The starting design was a 63-residue minibinder modelled against shikimate kinase from Bacteroidota, where it sat against the enzyme's C-terminal region.

Target sequence: MTTNIFMIGMPSSGKSTLGRQLAKELNYEFIDLDKKIELAEGRKISEIFNLEGEEYFRKIETEHLKRIEPNSRLVIATGGGTPCNGNNMDFIKENGISVFLDVKPKKLEERMRNSKKNNRPLYNLESELLVDTLTKTYEDRIETYKRADIVIEGDTDANTILWILDAHFSKAVKDVI

Starting binder sequence: ERERERERARLRAKGIAFARKVAREAGTPVLYVLFPTDDGKMYIGIFPFNSDTWTVWNVNELQ

Here is the predicted structure of the unmutated complex.
Amino acid sequence: MTTNIFMIGMPSSGKSTLGRQLAKELNYEFIDLDKKIELAEGRKISEIFNLEGEEYFRKIETEHLKRIEPNSRLVIATGGGTPCNGNNMDFIKENGISVFLDVKPKKLEERMRNSKKNNRPLYNLESELLVDTLTKTYEDRIETYKRADIVIEGDTDANTILWILDAHFSKAVKDVI
Amino acid sequence: ERERERERARLRAKGIAFARKVAREAGTPVLYVLFPTDDGKMYIGIFPFNSDTWTVWNVNELQ
Repeated sequence: MTTNIFMIGMPSSGKSTLGRQLAKELNYEFIDLDKKIELAEGRKISEIFNLEGEEYFRKIETEHLKRIEPNSRLVIATGGGTPCNGNNMDFIKENGISVFLDVKPKKLEERMRNSKKNNRPLYNLESELLVDTLTKTYEDRIETYKRADIVIEGDTDANTILWILDAHFSKAVKDVI
Repeated sequence: ERERERERARLRAKGIAFARKVAREAGTPVLYVLFPTDDGKMYIGIFPFNSDTWTVWNVNELQ
């Protein structure tokens, strides 16, 4: 198998962590698209947004995405907005198997808040605004994300994703209801 | 061993019942496949006839 695998979903859905583990199990290379962009630009994504704007970032994001060659034994974790710009989701579906990690906004907020508790104080009002922001973003993106070849609801692990991929490629006999 | 087999059967039945619910709500037949894991969990992948997408749930976490 040489088919590329794209991990898509909201921030903190586990795309990079699970994608890296999946790549190791498949003996594939792992690419974090956001980090690849930062390395090439010599700047953090936040700096690119602040100095050049979102339109510029989405342009270079698309350019880096579309340089990925098909059938290259890659697991690619995209940025949360990558599939939603232009025809990027069409490219992803044509360039490999897409896996959407469908983690709901409340769960995403819990993951983000737990990370912040390790490093700085929790602000309750900011937590409430965070959930609302995540919910609006999720609602704006869900129709694009659901175009993925595989949607995984809730928590998962790399071994489960491997089994799903194996069933997908083997054309396993499925029951009908 | 016998207890483990009974729990697996219970999870399969729960997964199949959920697939029937999905088919009713979507208004279309669905394909499904069940995936038991070594840690005693059960996953179900469901693929409605009107879709190009597999959706996968942890059966242990279904209502």

The binder's third strand ran alongside a target strand, with Trp54 and Val56 making backbone hydrogen bonds along the target's Asp149 to Glu153 stretch. Its first strand paired, through Val30 and Tyr32, with Ile177 and Asp175 in the target's tail. Binder residues Phe35, Tyr43 and Val56 faced the target helix bearing Thr160, Trp163 and Ile164. All structures and outcomes here come from computation, and none was measured in an assay.

The first variant, Thr53→Ile, was predicted to bind far worse than the starting design. In the binder loop before the third strand, Thr53 had hydrogen-bonded to the backbone of target Ala148 and rested against Val151. Isoleucine has a similar branched shape but no hydroxyl. The variant could not be placed reliably, so blaming the lost bond is an inference.

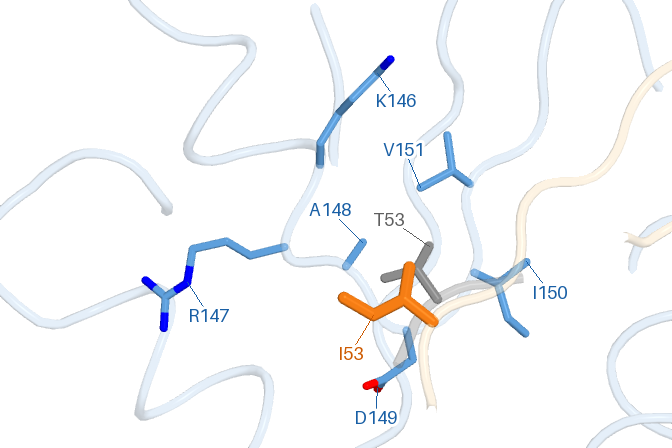
Thr53→Ile near target Ala148 and Val151, with the old side chain in gray, the new one in orange and target residues in blue. Throughout, dashed lines are the polar contacts of just the one model drawn; the discussion ignores those that don't recur across predictions.

Pairing Phe35→Trp with Thr53→Phe was expected to reduce affinity. Phe35 had lain against target Trp163 and Ile164, where tryptophan would need more room, and phenylalanine at 53 offers no side-chain hydrogen bond. No dependable binding mode emerged, and this variant alone could not separate the swaps.

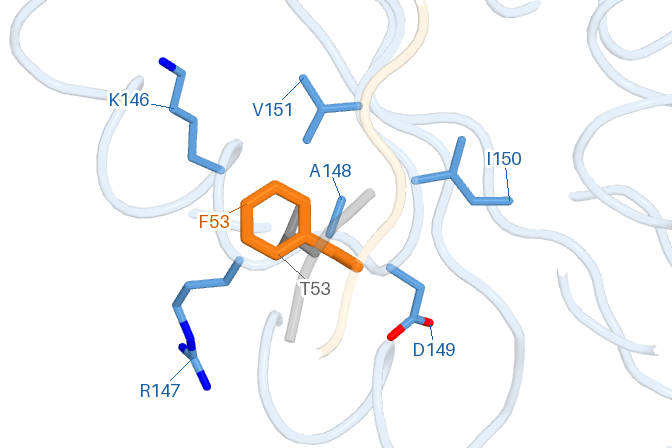
Thr53→Phe beside target residues Lys146 to Val151.

With Arg20→Lys and Val56→Thr, predicted affinity fell sharply. Arg20, on the binder's helix, had leaned on target Ile177, while Val56 had nestled against Ile152 and Ile164. Threonine would put a hydroxyl among those greasy side chains, a plausible cost, but the pose was uncertain and the lysine may also have contributed.

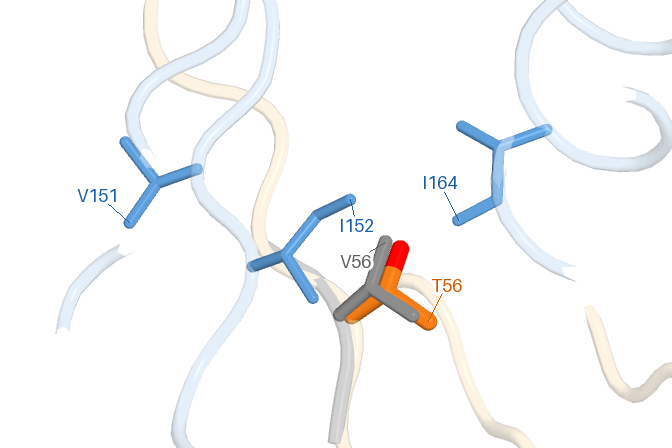
Val56→Thr near target Val151, Ile152 and Ile164, with the variant laid onto the earlier design's pose.

Thr53→Phe on its own was disfavored by the calculation. Again there was no trustworthy pose. Trading the small hydrogen-bonding residue beside target Ala148 for an aromatic ring was therefore enough to do harm without any change at position 35.

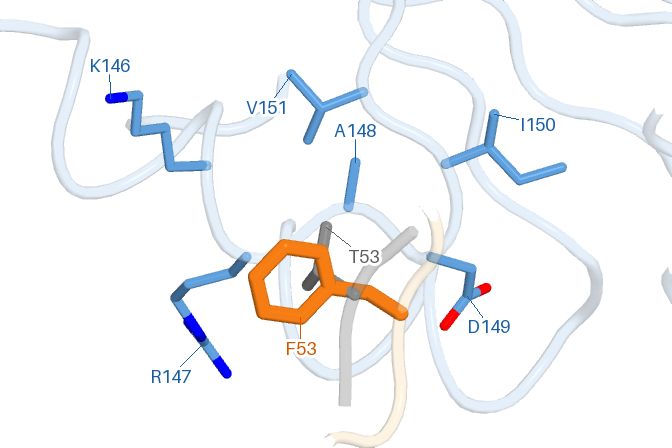
Thr53→Phe alone, with target Ala148, Val151 and their neighbors.

A variant combining Ala23→Met and Thr53→Asn was predicted to bind worse. Ala23, in the binder's helix, had only grazed target Ile177. Asparagine can donate a hydrogen bond, but its reach and shape differ from threonine's. With the placement unresolved and methionine added too, neither swap could be singled out.

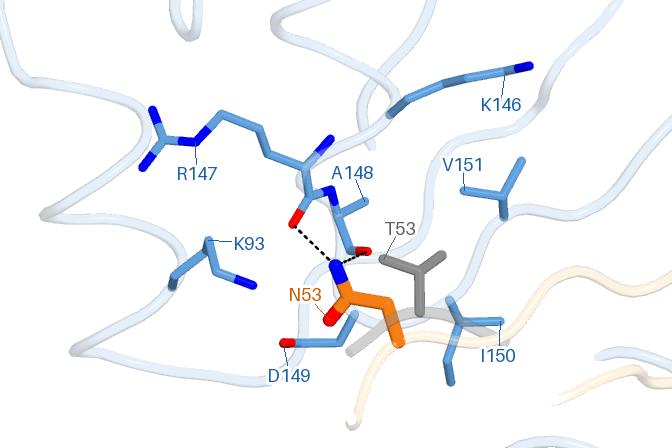
Thr53→Asn with target Lys93 and residues Lys146 to Val151.

Ala23→Gly was expected to reduce affinity greatly. The alanine's faint contact with target Ile177 hardly explains that, and the variant found no convincing position on the target. Glycine tends to destabilize helices, so the cost may have been to the binder's own fold.

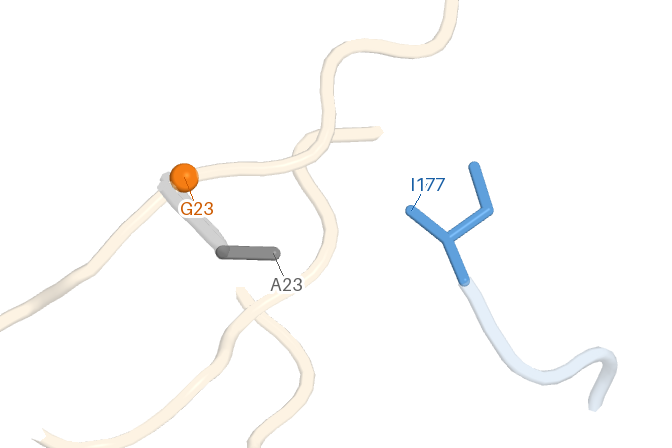
Ala23→Gly near target Ile177, with the variant laid onto the earlier design's pose.

For Val56→Phe, predicted affinity rose by a large margin, and this variant became the current lead. The backbone bonds to target Val151 and Glu153 survived, and the ring kept the Ile164 contact while reaching Ile150 in place of Ile152. Binder Asp38 gained a hydrogen bond to target Asn159, although binder Leu31 eased away from Lys174 and Thr55 from Glu153. The ring probably filled hydrophobic space between the target's strand and helix well in this setting.

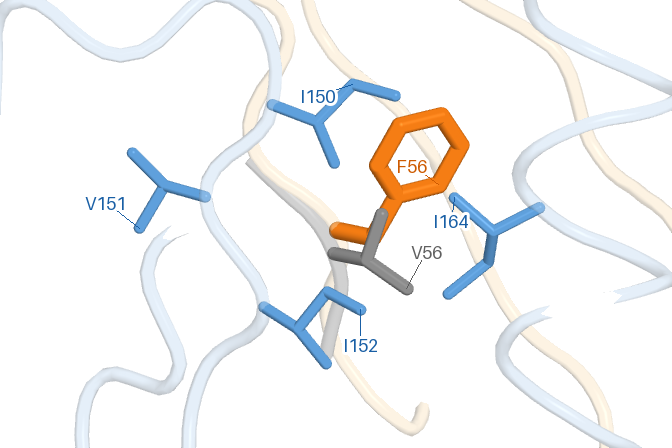
Val56→Phe among target Ile150, Val151, Ile152 and Ile164.

Val30→Ala together with Phe56→Ile was strongly disfavored relative to the new lead. Ala30 lost the backbone bond to target Ile177 and only brushed Asp175 and Val176, which fits alanine's weaker preference for strands. Ile56 touched target Ile152 instead of Ile150, and the bond from binder Asp38 to Asn159 disappeared. Either swap could have been responsible.

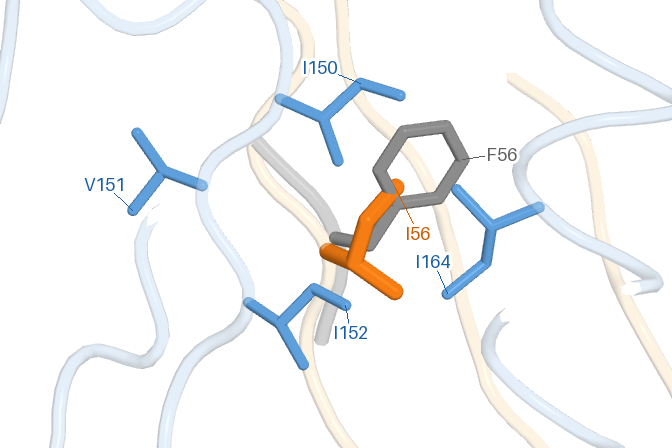
Phe56→Ile among target Ile150, Val151, Ile152 and Ile164.

Predicted affinity dropped steeply with Arg20→Tyr and Phe56→Met. These replaced the flexible arginine beside target Ile177 with a ring, and the ring against Ile150 and Ile164 with a flexible chain. The complex was too uncertain to show new contacts or apportion the loss.

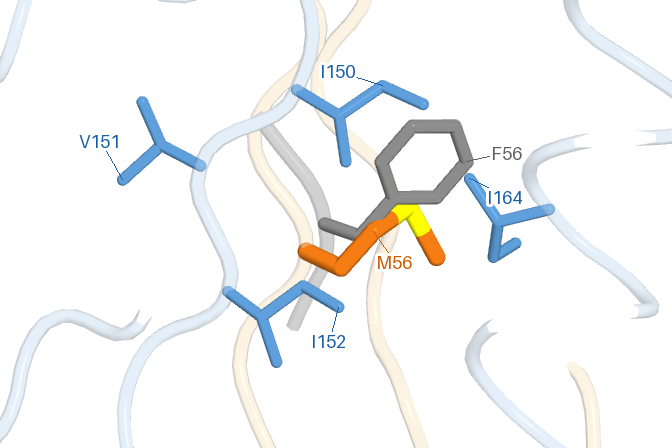
Phe56→Met facing target Ile150 to Ile152 and Ile164.

Pro29→Tyr was predicted to bind worse. The proline, in the loop before the binder's first strand, had scarcely met target Val176 and Ile177, whereas tyrosine lay against both. The added contact does not explain the decline, though proline's rigidity may have helped set up the strand.

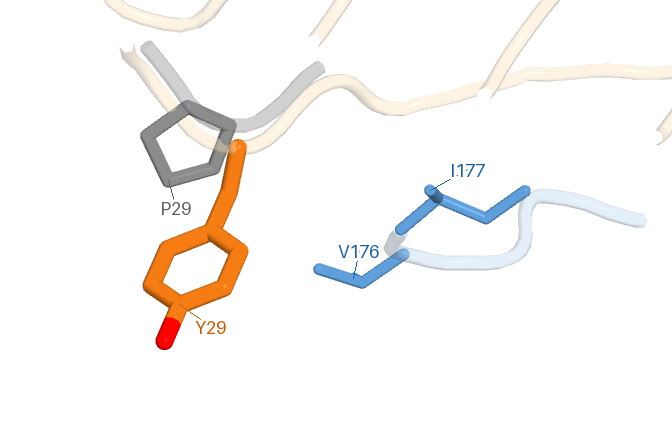
Pro29→Tyr beside target Val176 and Ile177.

The calculation heavily disfavored Pro36→Asp with Phe56→Leu. Pro36, on the first strand, had glanced off target Trp163, and aspartate made no lasting contact. Leu56 kept the backbone bonds and met target Ile152, Thr160 and Ile164, but not Ile150. Binder Asp38 lost its bond to Asn159 and Phe35 its contact with Ala167. One like-charge pairing also replaced another, as binder Glu61 approached target Asp155 and binder Asp39 left Asp157. No single cause stood out.

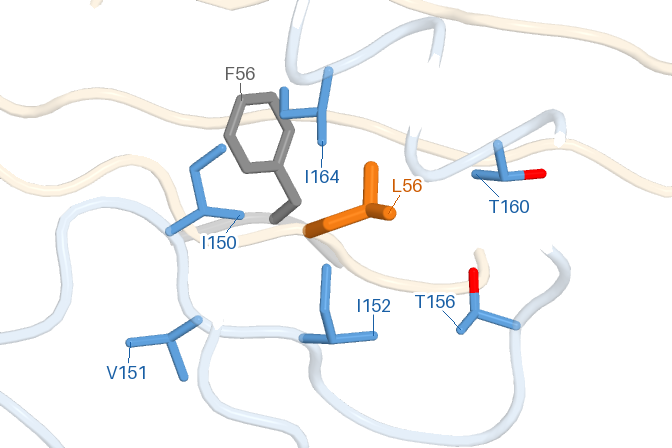
Phe56→Leu with target Ile150 to Ile152, Thr156, Thr160 and Ile164.

Ala19→Trp plus Leu31→Tyr was predicted to bind much worse. Despite its size, Trp19 in the binder's helix made no more than alanine's marginal contact with target Ile177. Tyr31 made firmer contact with Val176 than leucine had, but binder Arg20 and Val30 both lost their hold on Ile177. The added bulk may have displaced the end of the target's tail.

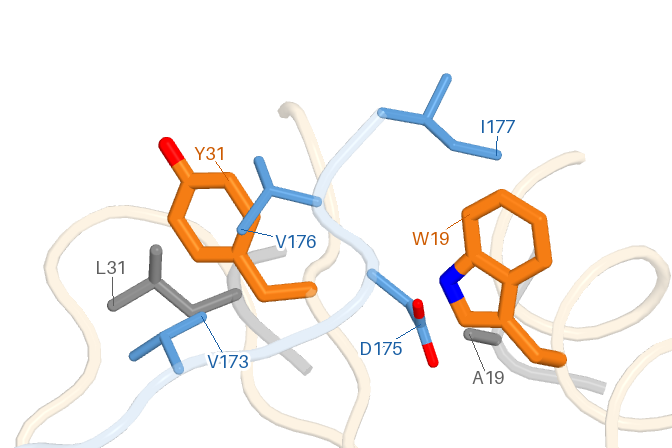
Leu31→Tyr and Ala19→Trp near target Val173, Asp175, Val176 and Ile177.

Val30→His brought a large fall in predicted affinity. The backbone bond to target Ile177 persisted, so the local contact does not account for it. Farther off, binder Phe35, Thr37 and Asp38 lost contacts with the target helix, while others formed, including a hydrogen bond from binder Tyr43 to the Asp155 backbone. A β-branched valine may hold the binder's first strand in better shape.

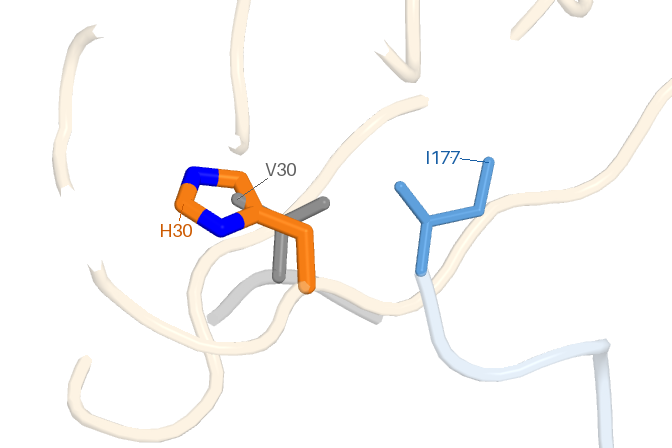
Val30→His next to target Ile177.

Phe35→His was expected to enhance affinity and was carried forward into the current lead. Phenylalanine had touched target Trp163, Ile164 and Ala167, while the smaller, more polar histidine kept only Trp163. Binder Thr37 lost its contact with Trp163 and Asp38 its bond to Asn159, but Val33, Trp54 and Phe56 all gained contact with target Phe169. The benefit may have come from letting these hydrophobic groups settle together.

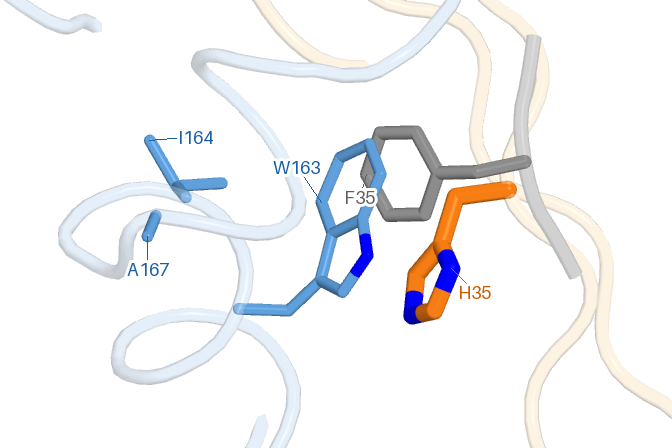
Phe35→His against target Trp163, Ile164 and Ala167.

Adding Leu31→Gln and His35→Tyr made predicted affinity fall a long way. Gln31 lay along target Lys174, which leucine had only skimmed, and Tyr35 still met Trp163. However, the cluster around target Phe169 dissolved. That would fit a larger ring at 35 obstructing it, though the glutamine could share the blame.

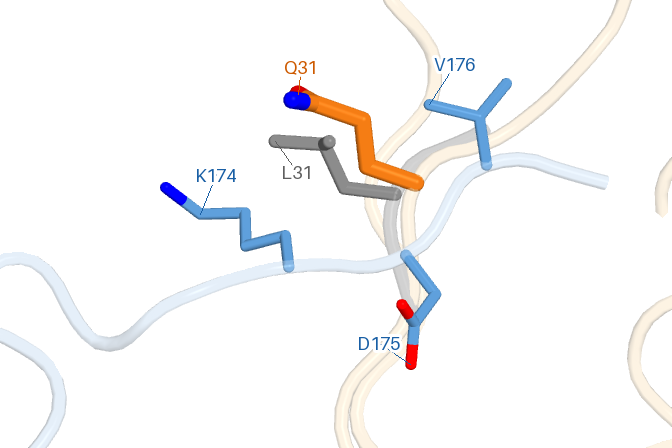
Leu31→Gln beside target Lys174, Asp175 and Val176.

Val30→Phe with Thr55→Val was strongly disfavored by the calculation. Phe30 made its backbone bond to target Val176 instead of Ile177, suggesting that the tail's pairing had slipped. On the third strand, Val55 touched target Val151 just as threonine had, while binder Phe56 lost Phe169. The more visible local disturbance was at position 30, but that swap was not tested alone.

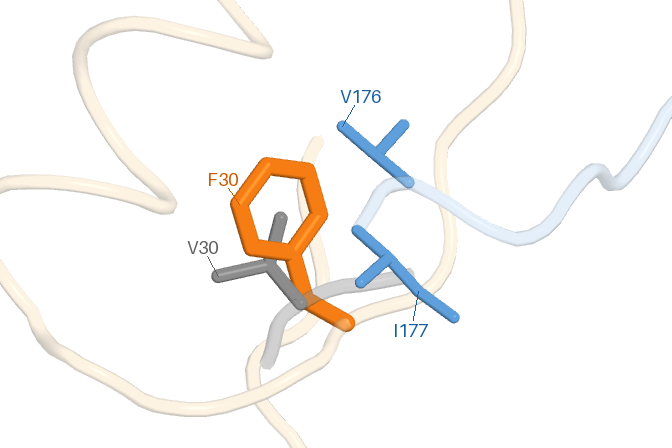
Val30→Phe alongside target Val176 and Ile177.

Thr53→Ile, now made in the current lead, was predicted to bind far worse. This time the complex could be interpreted: isoleucine kept the contact with target Val151 but lost the hydrogen bond to the Ala148 backbone, and nothing else changed notably. This was the clearest evidence that the threonine hydroxyl mattered.

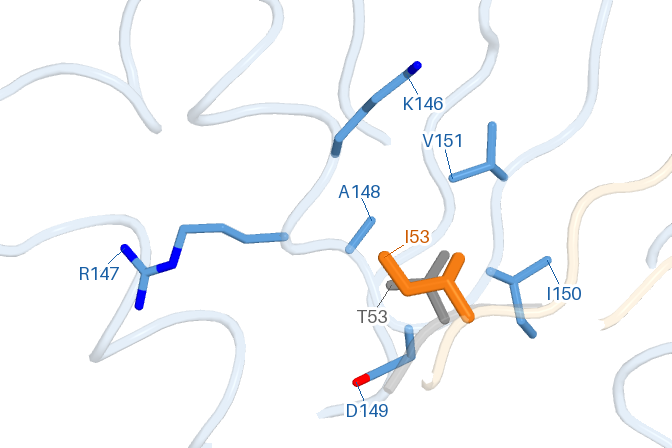
Thr53→Ile in the later design, beside target residues Lys146 to Val151.

The combination of Leu31→Thr and Phe56→Val was favored by the calculation and took over as the current lead. Thr31, small and well suited to a strand, settled against target Lys174. The restored Val56 kept the backbone bonds and contacted Ile152, Trp163 and Ile164, giving up Ile150 and Phe169. Binder Val33 and Trp54 also left Phe169, gaining Lys174 and Ile164 respectively, and binder Tyr43 reached Trp163. A like-charge approach between binder Asp39 and target Asp157 vanished. Since phenylalanine had earlier been favored over valine, the preferred size at 56 may depend on positions 31 and 35, although neither swap here can be credited alone.

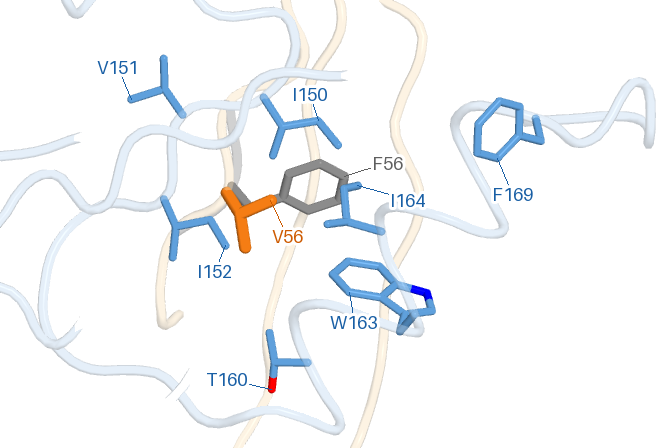
Phe56→Val among target Ile150 to Ile152, Thr160, Trp163, Ile164 and Phe169.

Val56→Ile was expected to reduce affinity. Isoleucine touched the same target residues and kept the same backbone bonds. Binder Thr55 regained contact with Glu153, but Val33 lost Lys174 and Tyr43 lost Trp163. The extra carbon perhaps nudged the surfaces apart in an already snug arrangement.

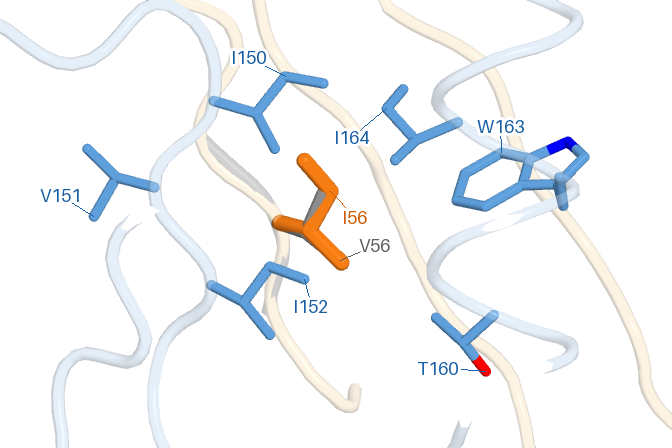
Val56→Ile with target Ile150 to Ile152, Thr160, Trp163 and Ile164.

The best design overall thus differed from the start only by Leu31→Thr and Phe35→His, with position 56 back at valine. It was predicted to bind far better than the starting design, and its interface was modelled with confidence.

Final binder sequence: ERERERERARLRAKGIAFARKVAREAGTPVTYVLHPTDDGKMYIGIFPFNSDTWTVWNVNELQ

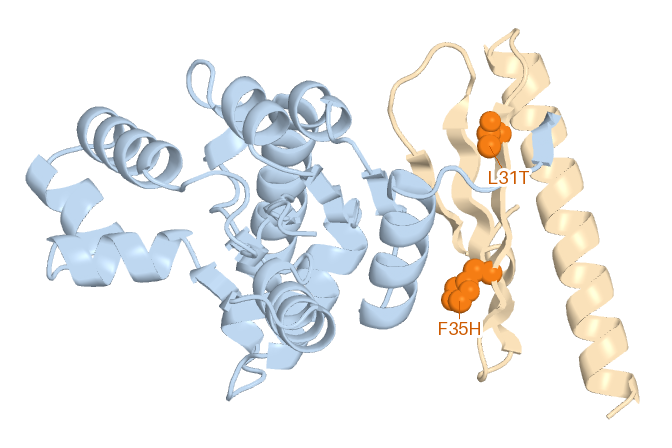
The whole final complex, with the target in pale blue, the binder in pale orange and the side chains that differ from the start as orange spheres.

For this target, the predictions favor a binder that pairs with two stretches of backbone: binder Trp54 and Val56 along target Asp149 to Glu153, and binder Val30 and Tyr32 along the Asp175 to Ile177 tail. They favor threonine at binder position 53, where it can bond to the Ala148 backbone while touching Val151, and valine at 30. The target's Ile152, Trp163 and Ile164 patch appears to want a closely fitted hydrophobic side chain at 56. That was phenylalanine in the original setting, and valine once histidine at 35 faced Trp163 and threonine at 31 lay against Lys174.

The calculations argue against hydrophobic replacements for Thr53, glycine at 23, and extra bulk near the target's tail at 19, 20 and 29 to 31, though several of those bulky residues were tried only in pairs. Added contact was no guarantee of higher predicted affinity, and the favored designs all kept both strand pairings intact.